# Editing a nanobody against a DUF6318 domain protein

Our target is a DUF6318 domain-containing protein from Promicromonosporaceae: MLAAVAMMVAAGCTSDAGTPLAGPHSSAPASASAPEPSPTPSRVVVKPTRPDAMDDDGPAGAEAAAVYFLALDPYMQATGDTAEFEAMSHDVCTFCSARIDQAKMIMEMGDVFTGGEIVVDILHTYRQDVPTGIWPIDIEVREERSTIMTPDGVLAFENDAGTNLARVEVARREGRWVVINVANAPGQ

Our starting binder is this nanobody: QVQLVESGGGLVQAGGSLRLSCAASRRALSKYPMAWFRQAPGKEREFVAKISKDGTTTTYGDSVKGRFTISRDNAEYLVYLQMDSLKPEDTAVYYCAAIRPYFTGISPELVAYWGQGTQVTVSS

This is the structural model for those sequences.
Amino acid sequence: MLAAVAMMVAAGCTSDAGTPLAGPHSSAPASASAPEPSPTPSRVVVKPTRPDAMDDDGPAGAEAAAVYFLALDPYMQATGDTAEFEAMSHDVCTFCSARIDQAKMIMEMGDVFTGGEIVVDILHTYRQDVPTGIWPIDIEVREERSTIMTPDGVLAFENDAGTNLARVEVARREGRWVVINVANAPGQ
Amino acid sequence: QVQLVESGGGLVQAGGSLRLSCAASRRALSKYPMAWFRQAPGKEREFVAKISKDGTTTTYGDSVKGRFTISRDNAEYLVYLQMDSLKPEDTAVYYCAAIRPYFTGISPELVAYWGQGTQVTVSS
Repeated sequence: MLAAVAMMVAAGCTSDAGTPLAGPHSSAPASASAPEPSPTPSRVVVKPTRPDAMDDDGPAGAEAAAVYFLALDPYMQATGDTAEFEAMSHDVCTFCSARIDQAKMIMEMGDVFTGGEIVVDILHTYRQDVPTGIWPIDIEVREERSTIMTPDGVLAFENDAGTNLARVEVARREGRWVVINVANAPGQ
Repeated sequence: QVQLVESGGGLVQAGGSLRLSCAASRRALSKYPMAWFRQAPGKEREFVAKISKDGTTTTYGDSVKGRFTISRDNAEYLVYLQMDSLKPEDTAVYYCAAIRPYFTGISPELVAYWGQGTQVTVSS
């Protein structure tokens, strides 16, 4: 259905007796020219590296986990690779599920997320809540501008560069750090 | 993928009412702000109404304010447009639309999925 709509617009005008010479991007399928995954766009998107500090089960590990988790978000939005972010997301984390859902939507629509790199500064790490195992961590996040563009080049979303205060709650579950919640800190 | 199917169009006399329905083929409907657009012959597609994902916020085009009501039932994956006090100027093909959830605008270019449309004809 979706492909038929696109073909109606394009095919009705371009299927005259002569086939246009092949464009640089569309090779006629043949056994040796079967499509390989297209190369990524010219912009470079680097997956954050898991820091060794996350092996610590105390406050240093909690802080490292919070920073690493937030750095995964722009990578996930740009690439659609949700695996590590999902693995660190606790089921109750609504921030987490909303970001995962957006990344999946961007990929489904063929839109392009650009920018959004972050720098995180730890402001204060509170004592672990013993019954829950949760480390509350107040942070300052400085974000670059980000955009989501449609395949047609329409600006679908823009977030200005800025600095925000947030609280990240992390805990260890089954030997791994997971994020329980991310929220804006009140009284910025 | 989301497929949208409109129903409930037809012929009605001026001053009458119709209720349009839009059904989604997938449970993803609750993730989208939803809208109705319409297109009369020879005119550009016009915004009619929009409803937020949770159904709490609605917006209407000036020509239909006070006469049309958008609502949604996320449990049944349905969106409705109640059209009262219909005028011949309301004659159009009506389209259900799912809006990209990271953008709150109402521009047709930012629609994620379009329905196929249902004809509404208002006779004088």

The site has a helical side, with Gln102, Met105, Ile106, Glu108 and Met109, and a strand side, with Ile148, Ala156, Phe157 and Glu158. Target loops add Asp111, Thr150, Val154 and Leu155. The nanobody meets this surface mainly through CDR3, with help from CDR1.

All structures and binding changes here come from computer prediction, not from the lab. Numbering runs sequentially along each chain, without an antibody scheme. We compare each candidate with the parent sequence, meaning the best design so far.

## P101D/E109R/Y113W

In this triple CDR3 variant, the predicted bond with the target is weaker than in the parent sequence. Originally, the binder's Pro101 rests on target Met105 and its Glu109 on target Val154, while its Tyr113 lies against target Met109 and hydrogen-bonds to Glu108. The candidate has no reliable placement. It adds a charge beside methionine, reverses another and removes a hydroxyl, and we cannot separate those effects.

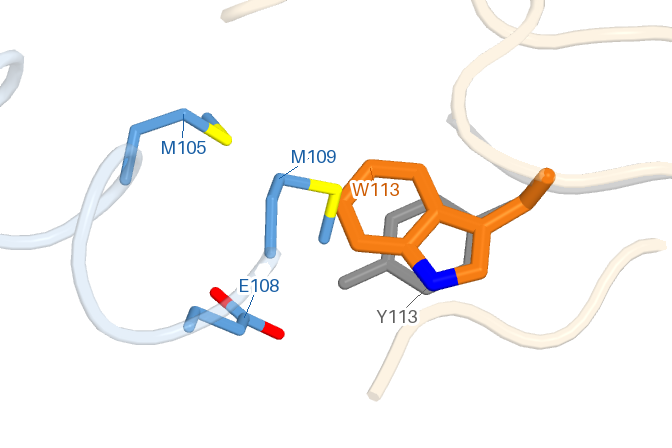
Y113W, laid onto the parent pose near Met105, Glu108 and Met109, with the old side chain gray, the new one orange and target residues blue. Each close-up shows one of several predicted models, with close polar atoms joined by dashes; the discussion ignores those that don't recur across predictions.

## R100S

The R100S substitution reduces predicted affinity. The binder's Arg100, in CDR3, reaches along target Met109 and Thr150 and forms a salt bridge with Asp111. With serine, the modelled binding position becomes uncertain, probably because a short, neutral side chain supplies neither the reach nor the charge.

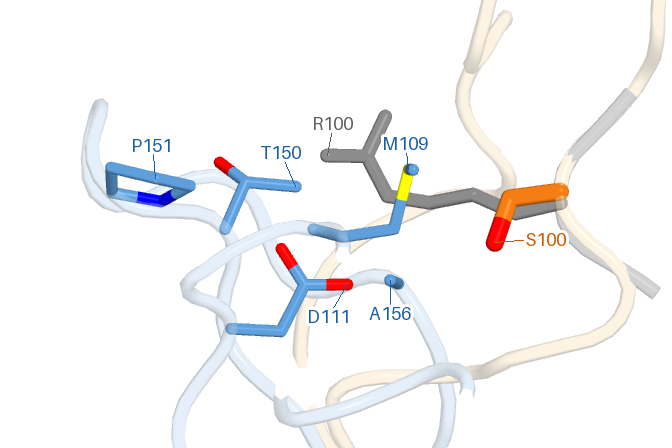
R100S on the parent pose, with target Met109, Asp111 and Thr150.

## Y32V/Y102A/L110M

This candidate is expected to bind less tightly than the parent sequence. The binder's Tyr32, in CDR1, touches target Met105, and its Leu110, in CDR3, touches Ala156. Its Tyr102 spans the site, contacting target Gln102, Met105, Ile106, Ile148, Ala156 and Phe157 and hydrogen-bonding to Asp111. No dependable arrangement emerges after the edits. Losing that ring is a plausible cause, though it is not isolated here.

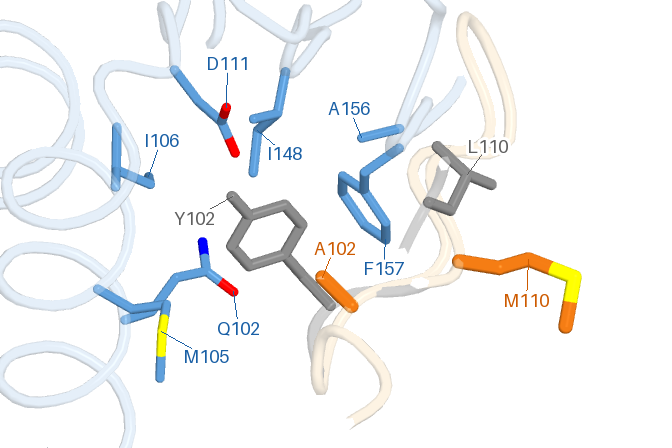
Y102A and L110M on the parent pose, with target residues including Met105, Ile106, Ile148 and Ala156.

## Y32F

With Y32F applied, predicted binding is enhanced. This CDR1 ring sits against target Met105 before and after, although the pose shifts. Only the hydroxyl is gone, so a fully nonpolar ring may simply be a better neighbor for methionine. We carry Y32F forward.

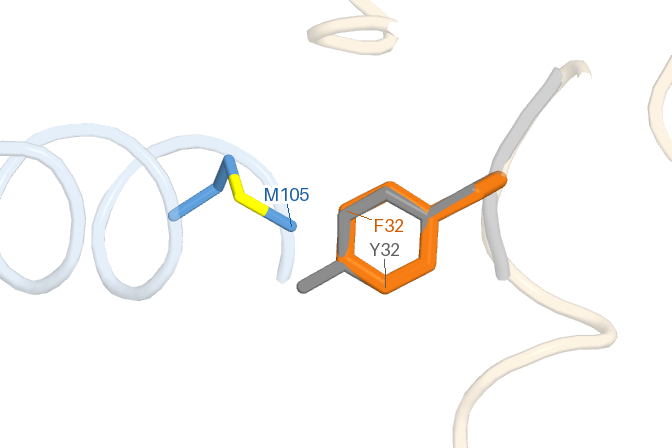
Y32F beside target Met105, with the old binder laid onto the new pose.

## F103A

In the F103A variant, the modelled bond is much stronger than in the parent sequence. The binder's Phe103, in CDR3, presses against target Ala156, whereas alanine only grazes it, and the nanobody repositions. So less contact at one residue can be an advantage. Perhaps the bulky ring keeps the loop from settling against the target strand. F103A joins the parent sequence.

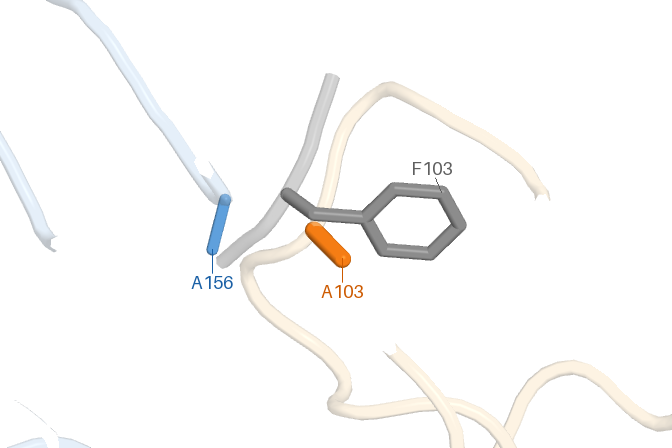
F103A next to target Ala156.

## G105R

The G105R substitution is roughly neutral for predicted affinity. The binder's Gly105, in CDR3, has no lasting contact with the target. Arginine reaches the backbone of target Leu155 and makes a hydrogen bond, in a shifted pose. That bond may only repay the cost of ordering a long side chain, and the parent keeps glycine.

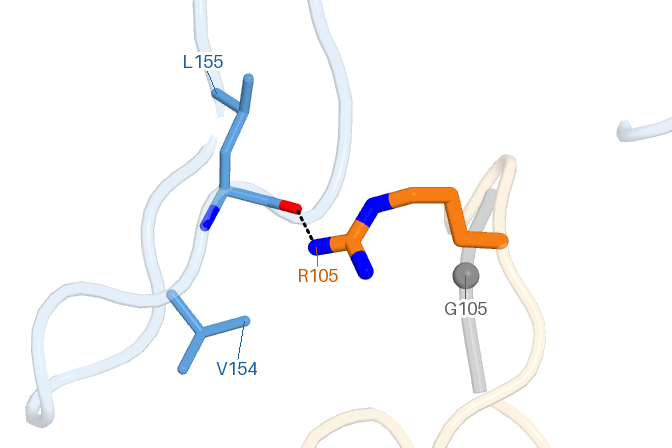
G105R near target Val154 and Leu155.

## Y102I

Taken alone, Y102I is predicted to bind far less tightly than the parent sequence. The binder's Tyr102 nestles among target Gln102, Met105, Ile106, Ile148 and Ala156, with its hydroxyl bonded to Asp111. With isoleucine, the complex cannot be placed with confidence. Hydrophobicity alone seems insufficient: isoleucine lacks both the broad, flat ring and the polar tip.

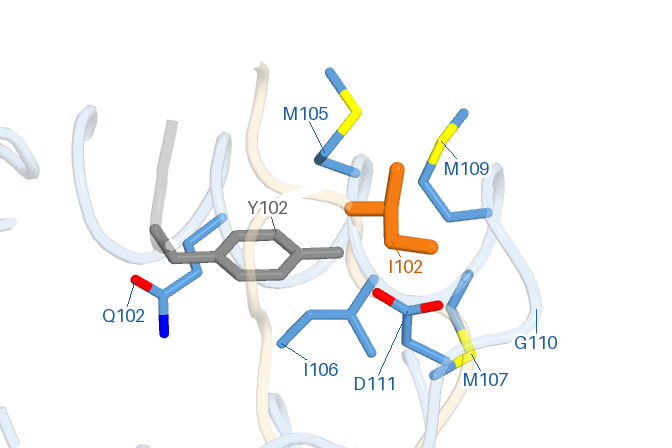
Y102I on the parent pose, with target Gln102, Met105, Ile106 and Asp111.

## R100N

With R100N applied, computed binding is sharply reduced. The binder's Arg100 lies against target Met109 and pairs with Asp111, while the asparagine variant finds no clear binding position. Asparagine can donate hydrogen bonds, but like serine it is short and uncharged. Both results suggest that this position needs length, positive charge or both.

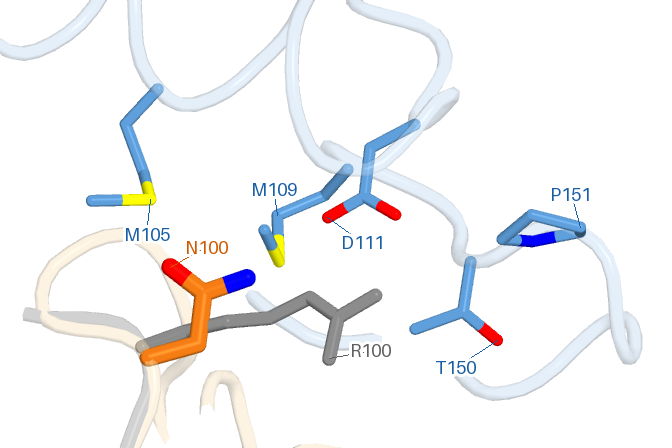
R100N on the parent pose, with target Met109, Asp111 and Thr150.

## L110D

In the L110D variant, the predicted bond is far weaker than in the parent sequence. The binder's Leu110 covers target Val154 and Ala156, both nonpolar. With aspartate, the docking is unresolved. A carboxylate here would probably have to shed water without gaining a partner for its charge.

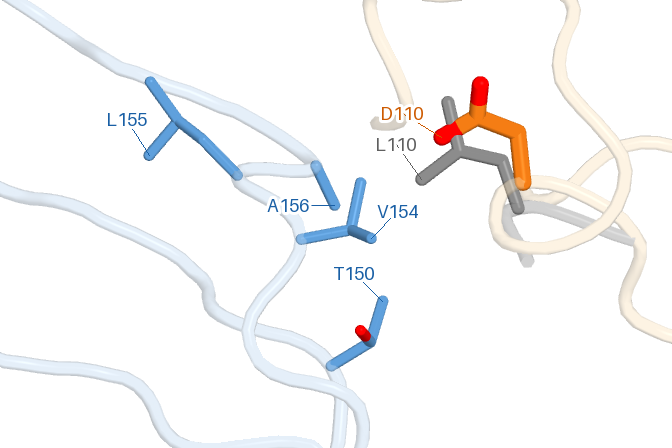
L110D on the parent pose, facing target Val154, Leu155 and Ala156.

## A112T

The A112T substitution reduces expected affinity. At this CDR3 position, alanine and threonine both touch target Met109, though the pose moves. The contacts do not explain the loss. Threonine's hydroxyl or branched shape may suit the spot poorly.

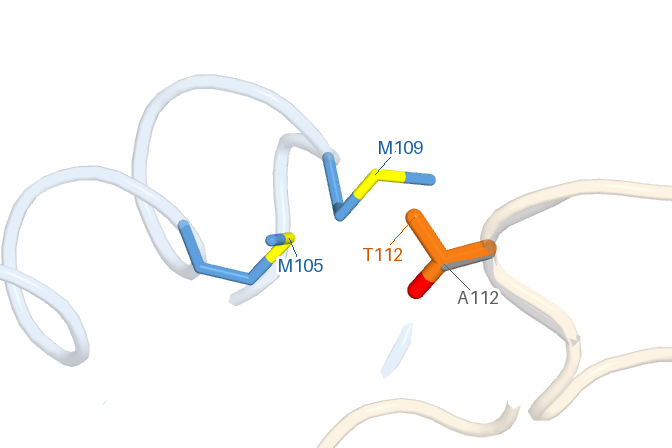
A112T near target Met105 and Met109, with the old binder laid onto the new pose.

## T104S

Taken alone, T104S is predicted to bind about as tightly as the parent sequence. The binder's Thr104, in CDR3, hydrogen-bonds to the backbone of target Ala156 through both its backbone and its side chain, and leans on Phe157. Serine keeps the hydrogen bonds but loses the Phe157 contact, while the shifted pose brings binder Tyr102 against target Asp111. Threonine's methyl group appears dispensable, but with no gain, the parent stays as it is.

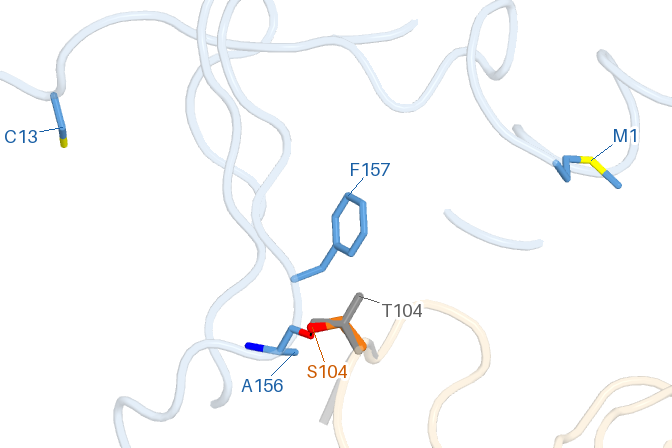
T104S beside target Ala156 and Phe157.

## T104N/G105R/A112P

With these CDR3 edits applied, predicted binding is enhanced. The binder's Asn104 retains threonine's backbone-to-backbone bond with target Ala156 and its contact with Phe157, but the side-chain hydrogen bond now goes to the backbone of Glu158. Where glycine made no steady contact, binder Arg105 lies along target Leu155 and forms a salt bridge with Glu158. Binder Pro112, like alanine before it, touches target Met109 and may stiffen the loop.

The pose shifts too. The binder's Arg27 pairs with target Glu108, its Phe32 reaches Met109, and its Ala103 settles onto Ala156. Meanwhile, its Lys31 loses a salt bridge with target Asp101, its Tyr102 leaves Ala156, and its Tyr113 stops bonding to Glu108.

Since G105R alone is neutral, any benefit from arginine seems to depend on its companions. No single edit earns the credit, and we carry all three forward.

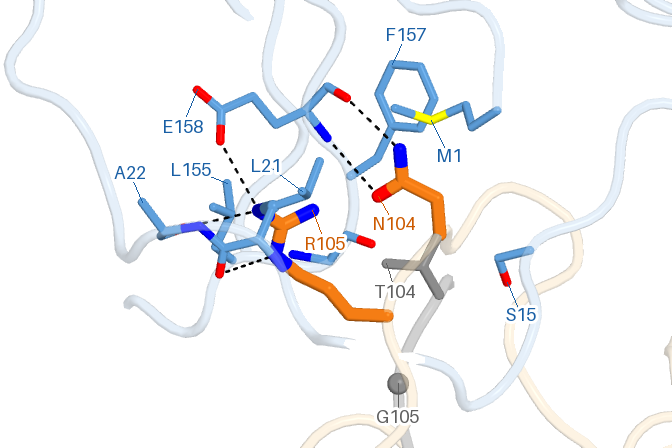
T104N and G105R along target Leu155, Ala156, Phe157 and Glu158.

## R27Y/Y102R/P112D

In this variant, the modelled bond is much weaker than in the parent sequence. The edits remove the CDR1 arginine paired with target Glu108, replace the tyrosine lying between the target helix and Ile148, and put a charge where proline meets target Met109. No trustworthy pose results. Any of these could contribute, although the outcome agrees with the other replacements of binder Tyr102.

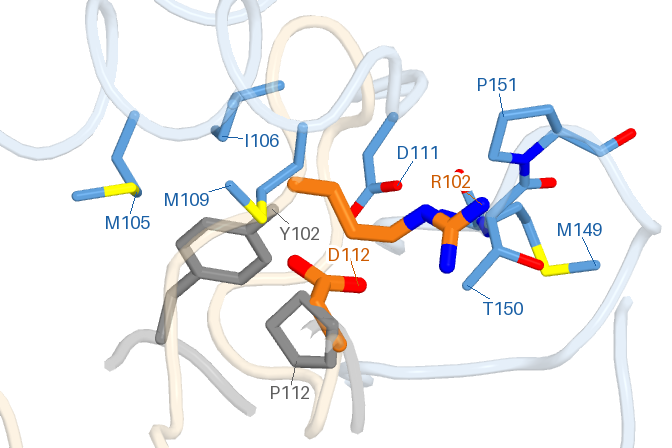
Y102R and P112D on the parent pose, with target Met105, Ile106, Met109 and Asp111.

## T59R

The T59R substitution is essentially neutral for predicted affinity. This binder position is in CDR2, and neither threonine nor arginine engages the target consistently. The added charge seems to have no partner, and the edit is left behind.

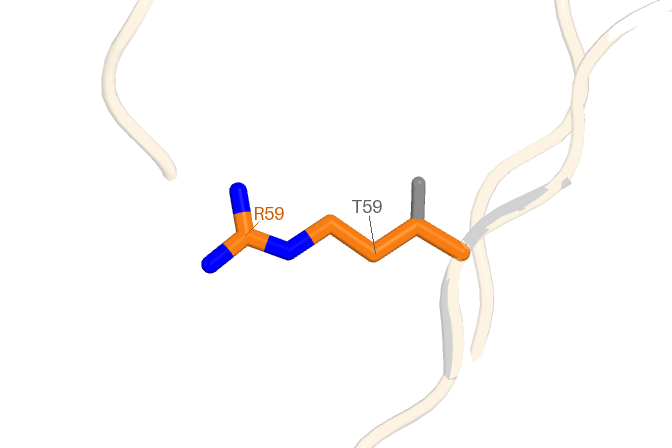
T59R, with the old binder laid onto the new pose and no target residue close enough to draw.

## A103V

Taken alone, A103V is expected to bind less tightly than the parent sequence. Valine touches target Ala156 just as alanine does, but its neighbors suffer. Binder Asn104 loses its backbone bond with Ala156, and binder Arg105 lets go of target Leu155 and Glu158. The extra bulk probably nudges the loop off the strand.

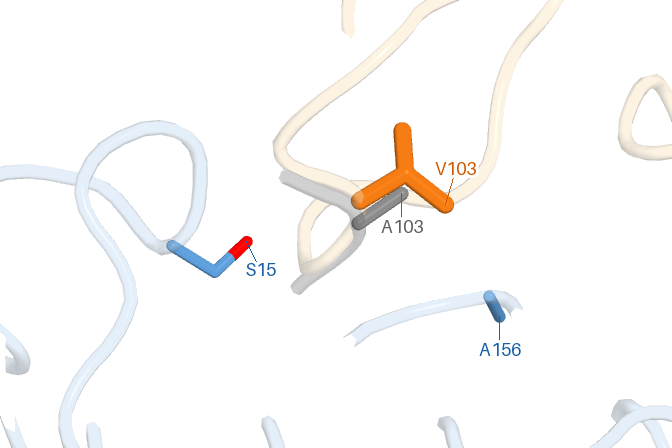
A103V near target Ser15 and Ala156.

## T59S

With T59S applied, computed binding is more or less maintained. The pose shifts, but serine at this CDR2 position has no more steady contact with the target than threonine does. The position appears to lie outside the interface, and we keep threonine.

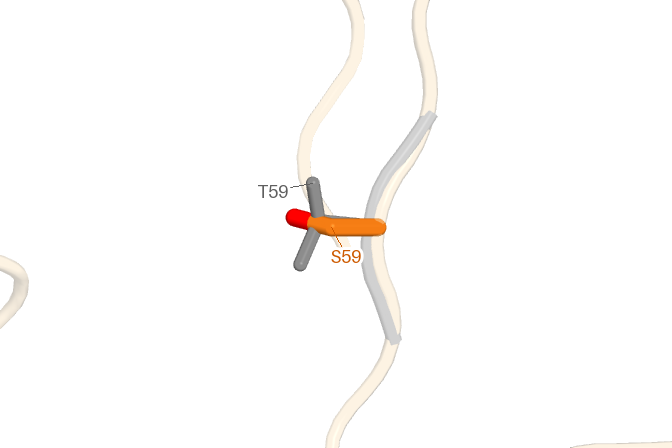
T59S, with the old binder laid onto the new pose and no target residue in drawing range.

## Y113D

In the Y113D variant, the predicted bond is far weaker than in the parent sequence. The binder's Tyr113 rests on target Met109, whereas aspartate makes no stable contact. The nanobody moves: its Arg100 gains target Thr150 and its Tyr102 regains Ala156, but its Arg27 loses Glu108, and its Arg105 loses Leu155 and Glu158. The ring likely helps set the overall orientation, and a negative charge near target Glu108 may add repulsion.

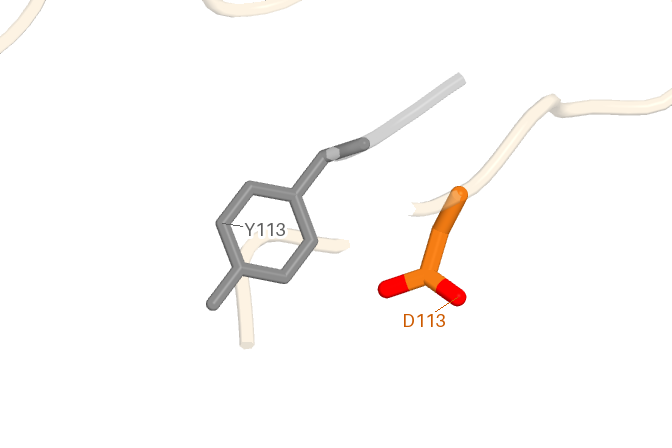
Y113D, with the old binder laid onto the new pose and no target residue near enough to show.

## A103L

The A103L substitution reduces predicted affinity. Leucine keeps alanine's contact with target Ala156, but the pose shifts and binder Arg105 again parts from target Leu155 and Glu158. Phenylalanine, valine and leucine each fare worse than alanine, which suggests that room here is limited.

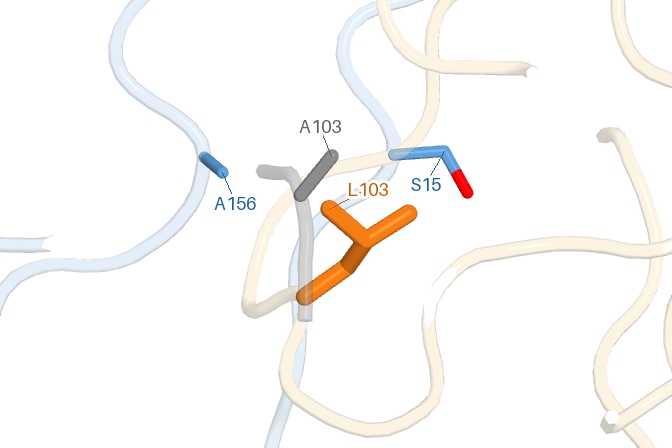
A103L near target Ser15 and Ala156.

## The resulting design

The best design overall carries Y32F/F103A/T104N/G105R/A112P: QVQLVESGGGLVQAGGSLRLSCAASRRALSKFPMAWFRQAPGKEREFVAKISKDGTTTTYGDSVKGRFTISRDNAEYLVYLQMDSLKPEDTAVYYCAAIRPYANRISPELVPYWGQGTQVTVSS

Its interface is modelled with confidence, and it is predicted to bind much better than the starting nanobody.

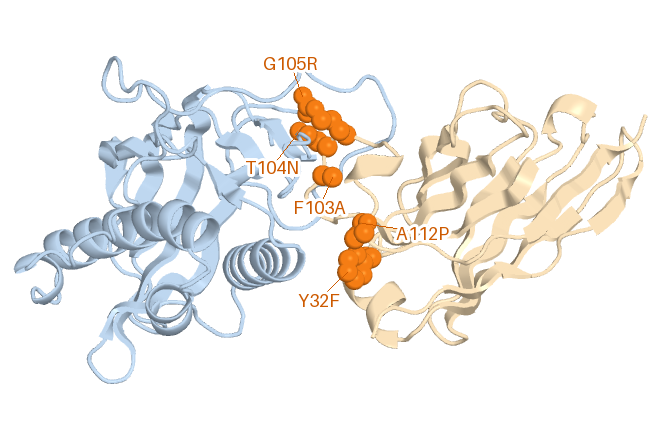
The whole final complex, with the target pale blue, the binder pale orange and side chains that differ from the start as orange spheres.

## What this target wants from a binder

The predictions favor a CDR3 that bridges helix and strand. At its center are binder Tyr102, with its ring against target Met105, Ile106 and Ile148, and binder Arg100, whose long, positive side chain joins the tyrosine hydroxyl in engaging target Asp111.

Over the target's methionines, they favor aromatic and nonpolar surfaces, notably binder Phe32 and Tyr113, with Pro101 and Pro112 also in contact. Along the strand, they favor a small alanine at binder position 103, backbone hydrogen bonding from 104, and a hydrophobic Leu110 over target Val154, Leu155 and Ala156. Binder Arg27 and Arg105 pair with target Glu108 and Glu158, though support for Asn104, Arg105 and Pro112 comes only as a set.

On the binder, the predictions argue against short neutral residues at 100, replacing the tyrosine at 102, bulk at 103, threonine at 112, and aspartate at 110 or 113. Position 59 offers little, since it does not hold contact with the target.